Client: The site centres on a target arginine whose side chain and backbone both meet my 76-residue minibinder. The target is phenylalanyl-tRNA synthetase subunit alpha, from the Bacteroidota/Chlorobiota group.

Target sequence: MKKDIEFPQIENVFVTIAKNEEKDMWQVYLLNRHQEQLDTVMVTSKGYGKKGGKEQKTSVLRHMIPQIEPGEYALIEPIDQQVFHLNNEYWVSFFIKGQLYDKKYIFVPETIIQDNLSFIKELGMQGVLHQ

Starting binder: DEEDEEDEEDEELHRKYRELRKITFSILRKLLAEIERRGGENAAEEAKEVKKYLFKILVAAIKELSGKDKVEEINQ

Backbone model:
Amino acid sequence: MKKDIEFPQIENVFVTIAKNEEKDMWQVYLLNRHQEQLDTVMVTSKGYGKKGGKEQKTSVLRHMIPQIEPGEYALIEPIDQQVFHLNNEYWVSFFIKGQLYDKKYIFVPETIIQDNLSFIKELGMQGVLHQ
Amino acid sequence: DEEDEEDEEDEELHRKYRELRKITFSILRKLLAEIERRGGENAAEEAKEVKKYLFKILVAAIKELSGKDKVEEINQ
Repeated sequence: MKKDIEFPQIENVFVTIAKNEEKDMWQVYLLNRHQEQLDTVMVTSKGYGKKGGKEQKTSVLRHMIPQIEPGEYALIEPIDQQVFHLNNEYWVSFFIKGQLYDKKYIFVPETIIQDNLSFIKELGMQGVLHQ
Repeated sequence: DEEDEEDEEDEELHRKYRELRKITFSILRKLLAEIERRGGENAAEEAKEVKKYLFKILVAAIKELSGKDKVEEINQ
């Protein structure tokens, strides 16, 4: 099967876009609510979509994180509210022990809206969790 | 005439990232297992150094594969 790579599923590893009220900015986090550490984590972020009928794309950014302990999180990057109308993709890959996990998290335009915000206790912030 | 060609290049690049990370992590786990098997008073320090150096080597390799794309190491 071309381009169909199956990876084991994992729950409790989240990408979240949360509002930091003290800094007056939105920030992207990777949150490990799983019971085991994530090793050799890679996050690739990019935005794409259309504005005014024209295709828009953001820069592609890559983040390497040596490990994230159970119950911990990593700040990935700030995100500008002006790109919320795009698809904001976070391609996350990590190991748990010897097993590779690889998952895309895509925040479509309707995702980051007031009705979808919830309190994220680990951060002390309101945000949108994506599983 | 569409973004399908860029998606194919991105998928191929991610495939290379996965292969490189698999190889690096496999080496790391084997080295850590050997350090643990041998034991000794320096085992913890050796493990810490091996983790550090292999991760830095991996980051450097990812940067080379990524060309002009920005790659950042996030420290806790």

Consultant: That is Arg62. A short binder strand pairs with the target backbone there, helix 1 crosses the target's sheet, and helix 2 covers target Met64. Nothing here is measured: structures and outcomes alike are computed predictions.

Client: Is binding lower or higher after K70P?

Consultant: Far lower, as predicted. Binder loop residue Lys70 rests on target Leu61 and shares a backbone hydrogen bond with Arg62. The variant cannot be placed reliably, so no new contacts explain the drop.

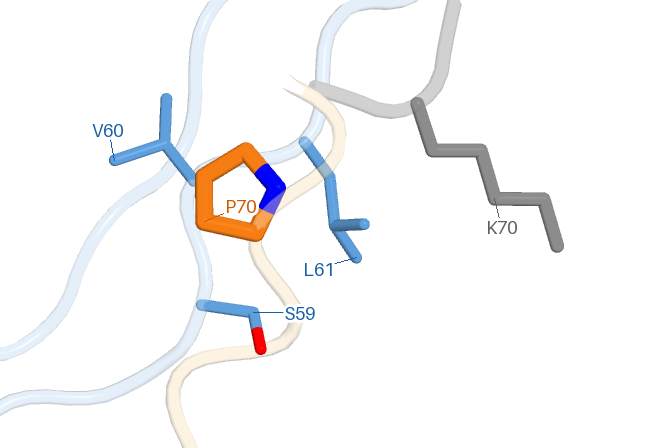
K70P near target Ser59, Val60 and Leu61, with the old side chain gray, the new one orange and target residues blue. Throughout, dashed lines are the polar contacts of just the one model drawn; a bond that most other predictions lack is treated as absent in the text.

Client: Is the D69N variant an improvement or a regression?

Consultant: A predicted regression. This loop position still touches target Arg62 but loses its salt bridge, and binder Tyr17 loses its hydrogen bond to that arginine. The negative charge probably matters.

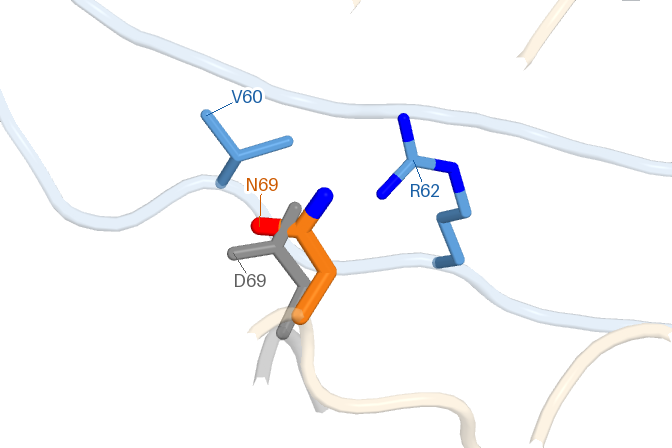
D69N beside target Val60 and Arg62.

Client: Does E72Q make the binder stick better?

Consultant: No, modelled binding stays roughly where it was. This strand residue keeps its backbone bonds to target Arg62 and Met64, and an added hydrogen bond to His63 brings no evident benefit.

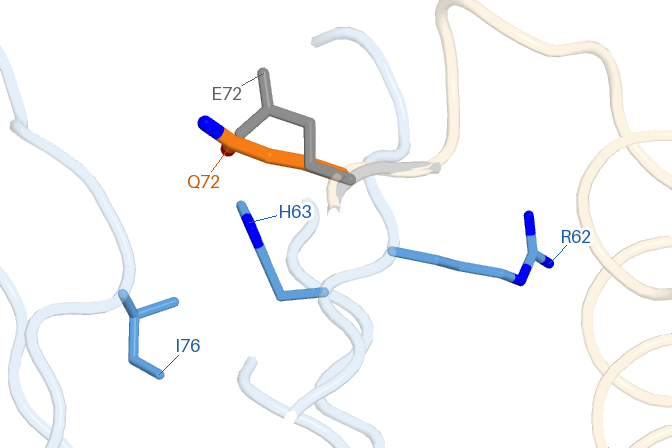
E72Q with target Arg62, His63 and Ile76.

Client: Is binding lower or higher after R21M?

Consultant: Higher in the prediction, making this the incumbent, the design that mutations now build on. In helix 1, Arg21 hydrogen-bonds to target Thr40 and Ser93. Methionine gives up those bonds and packs against Thr40, Met42, Ser93 and Phe95. That partly greasy target patch seems to prefer an uncharged, flexible side chain.

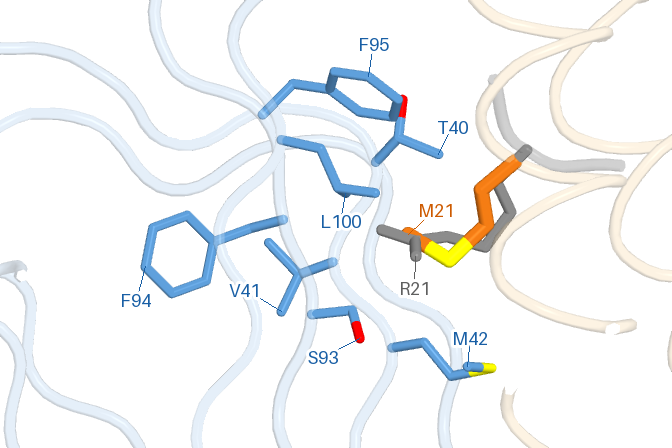
R21M among target Thr40, Met42, Ser93 and Phe95.

Client: Is E73R an improvement or a regression over the incumbent?

Consultant: A large computed regression. Glu73, on the binder strand, only grazes target Met64, and the variant finds no dependable docking arrangement. The mutation reverses a charge, but the contacts do not explain the damage.

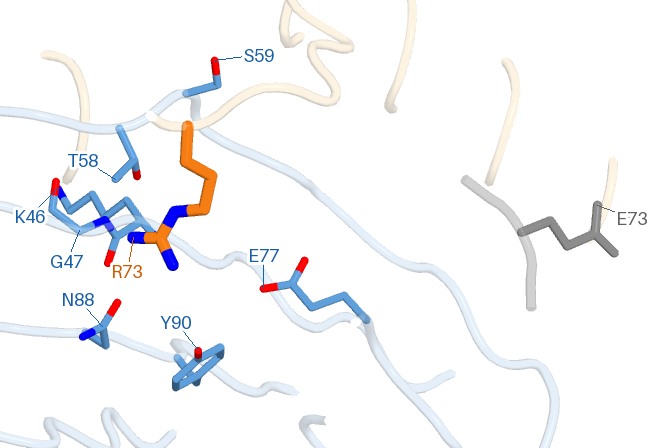
E73R overlaid on the earlier pose, with target Lys46, Thr58, Glu77 and Tyr90.

Client: Does F25N tighten binding?

Consultant: Yes, predicted binding improves, and the mutation is kept. On helix 1, Phe25 lies against target Asp39, Phe95 and Gly98, while asparagine touches only Phe95. A smaller polar group may fit better beside these target loops.

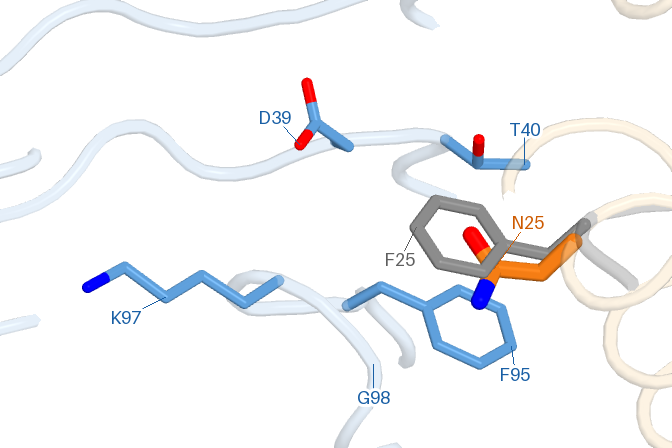
F25N near target Asp39, Phe95 and Gly98.

Client: Does F55P lower or raise binding?

Consultant: It sharply lowers expected binding. From helix 2, Phe55 contacts target Thr40, Met64, Ile65 and Pro66; proline reaches only Met64 and Pro66. It probably both thins the packing and disturbs the helix.

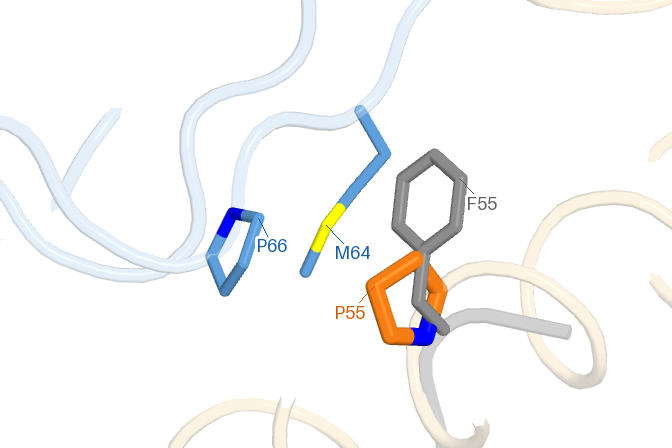
F55P with target Met64 and Pro66, the old binder overlaid on the new pose.

Client: Is K70E a step forward or back?

Consultant: Neither; it is predicted to perform on par, so the binder keeps Lys70. Glutamate preserves the contact with target Leu61 and the backbone bond to Arg62, suggesting that charge matters little here.

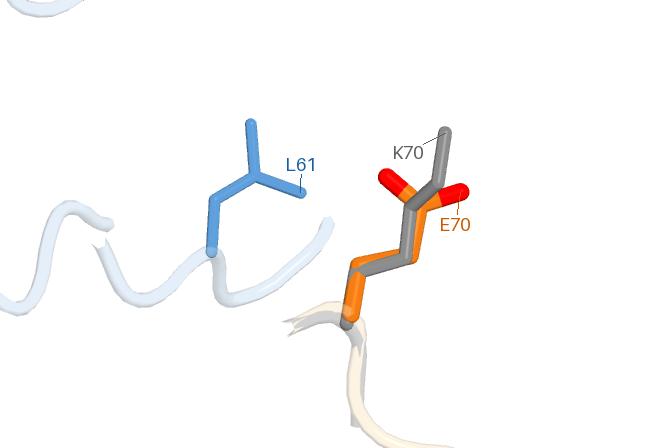
K70E beside target Leu61.

Client: Does D10A help the binder hold on?

Consultant: No, computed binding hardly moves. Helix 1 loses a salt bridge to target Lys46, and alanine merely brushes Val60 and Arg62. The bridge looks dispensable, though rearranged contacts at binder His14 might compensate.

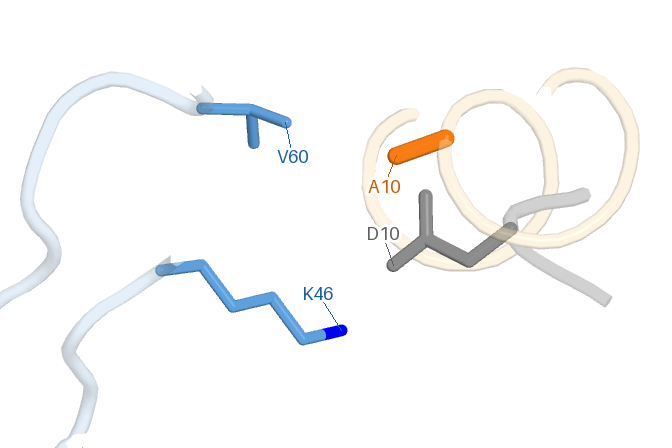
D10A with target Lys46 and Val60.

Client: Is binding weaker or stronger with N25Q?

Consultant: Weaker, as modelled. Glutamine keeps the contact with target Phe95 and adds hydrogen bonds to Gln99 and the Leu100 backbone. However, the binder shifts, and its Glu11 loses target Trp91 and Lys104. The extra reach may gain local bonds at the expense of the helix's overall seating.

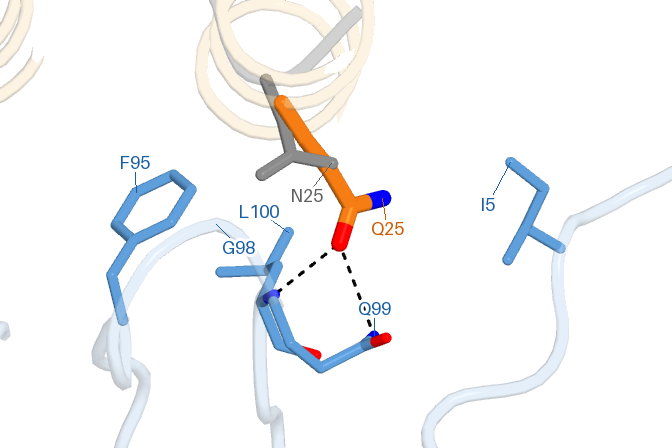
N25Q with target Phe95, Gln99 and Leu100, the old binder overlaid on the new pose.

Client: Does E72V improve on the incumbent or fall behind?

Consultant: Neither; predicted binding is level, and Glu72 stays. Valine makes the same backbone bonds to target Arg62 and Met64. As with glutamine, strand pairing seems to count for more than the side chain.

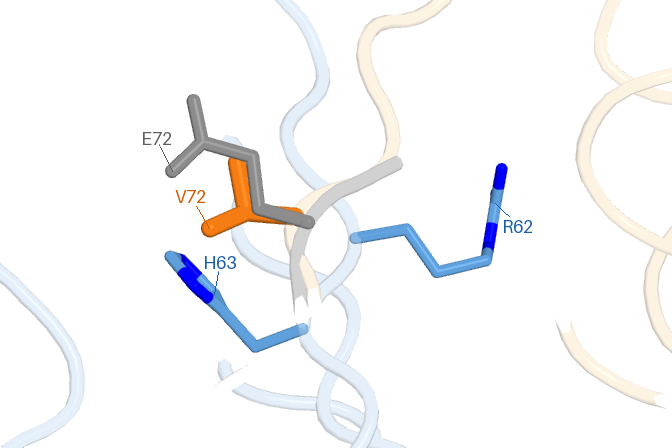
E72V beside target Arg62 and His63.

Client: Does H14Y make the binder stick better?

Consultant: No, it makes predicted binding worse. His14, on helix 1, hydrogen-bonds to target Trp91, Ser93 and Asp102. Tyrosine leans on Trp91 and Asp102 without those bonds, and binder Glu11 loses its bridge to target Lys104. The compact histidine ring probably fits this polar network better.

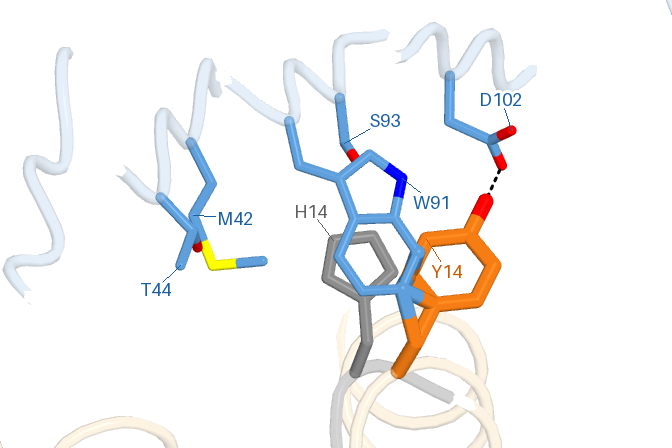
H14Y among target Trp91, Ser93 and Asp102.

Client: Is binding lower or higher after R18L?

Consultant: Higher by prediction, and this variant becomes the incumbent. Leucine keeps helix 1 against target Phe7 and Leu100 while giving up arginine's salt bridge to Asp102. Those hydrophobic neighbours plausibly favor a nonpolar partner. Binder Asn25 also gains a hydrogen bond to the target's Lys97 backbone.

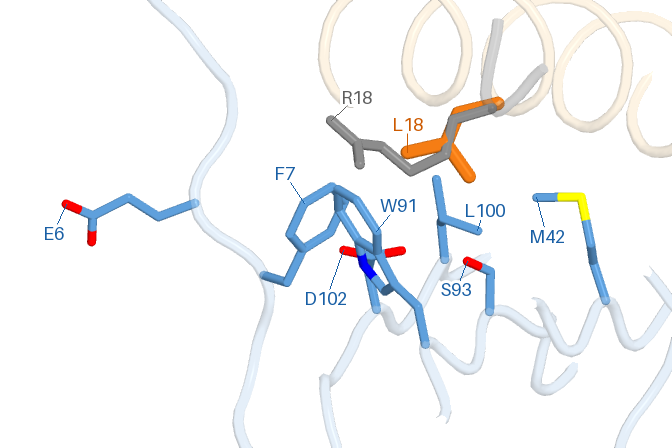
R18L near target Phe7, Leu100 and Asp102.

Client: Is the K22Y variant an improvement or a regression?

Consultant: Neither; modelled binding is comparable, so Lys22 remains in helix 1. Lysine touches target Phe95 and Leu100, whereas tyrosine touches only Phe95. The ring apparently adds no useful packing.

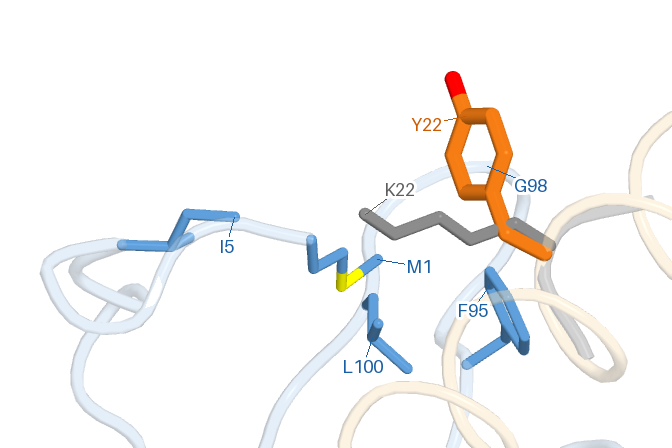
K22Y with target Phe95, Gly98 and Leu100.

Client: Does N25T strengthen binding?

Consultant: No, expected binding is about the same, and the binder keeps Asn25. Threonine holds the contact with target Phe95 but drops the bond to Lys97. Being short and polar may matter more than that bond.

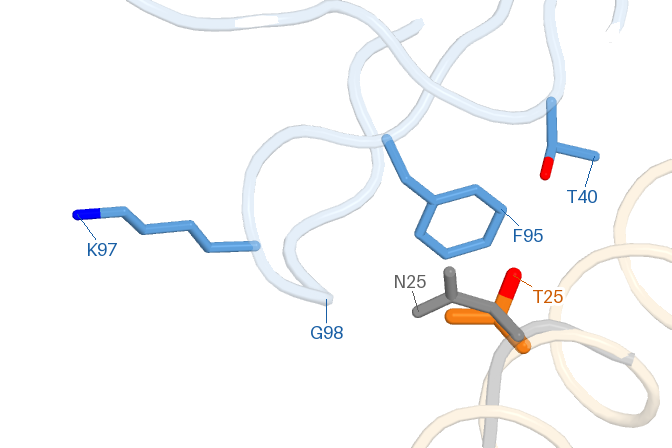
N25T near target Phe95 and Lys97.

Client: Is binding lower or higher with Y17M and K70P together?

Consultant: Higher, as predicted, and both are kept. In helix 1, Met17 packs against target Met42 and Arg62 as tyrosine does, minus the hydrogen bond to Arg62. Binder Ile62 also gains contact with target Met42. Binder Pro70 retains the target Leu61 contact and the backbone bond to Arg62, presumably through its carbonyl, since proline has no amide hydrogen.

Neither mutation can take the credit alone. K70P by itself fares badly in the starting design, so its effect seems to depend on the surrounding sequence, in a way the contacts do not explain.

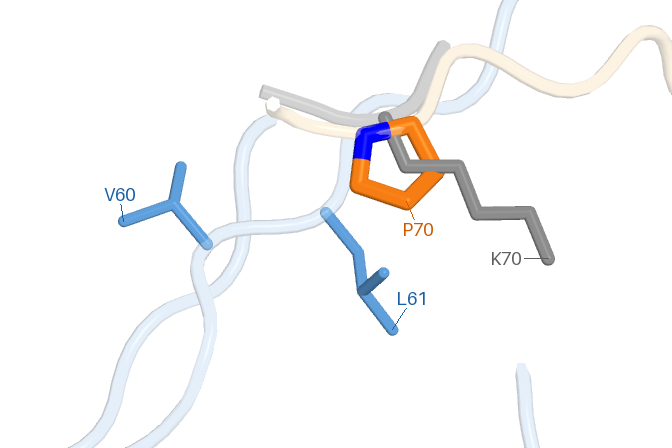
K70P beside target Val60 and Leu61.

Client: Which design is best overall?

Consultant: That last variant, carrying Y17M, R18L, R21M, F25N and K70P. Its predicted binding is far better than the starting design's, and its interface is modelled with confidence.

Final binder: DEEDEEDEEDEELHRKMLELMKITNSILRKLLAEIERRGGENAAEEAKEVKKYLFKILVAAIKELSGKDPVEEINQ

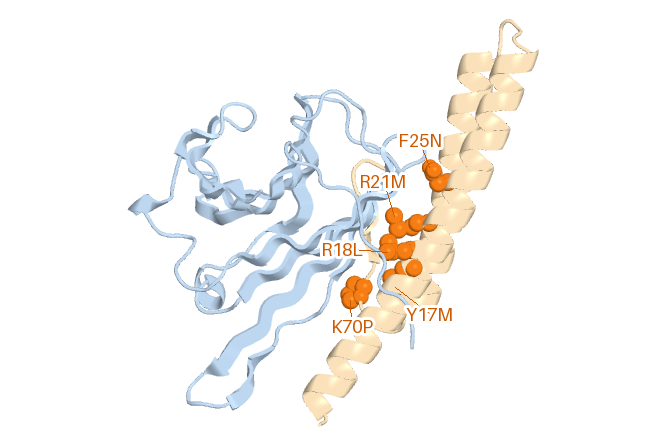
The final complex, with the target pale blue, the binder pale orange and side chains that differ from the start as orange spheres.

Client: What does this target want from a binder?

Consultant: Along helix 1, the predictions favor nonpolar side chains: leucine at 18 against target Phe7 and Leu100, and methionine at 21 against target Met42 and Phe95. Methionine at 17 is supported only alongside proline at 70. They also favor histidine at 14 for its hydrogen bonds, and a short polar residue at 25.

Elsewhere, they favor binder Phe55 over target Met64 to Pro66, binder Asp69 facing target Arg62, and backbone pairing from binder positions 70, 72 and 74. Binder positions 10, 22 and 72 tolerate the substitutions tried.

In the binder, they argue against tyrosine at 14, phenylalanine or glutamine at 25, proline at 55, a neutral amide at 69 and arginine at 73. Proline at 70 calls for caution outside the final combination.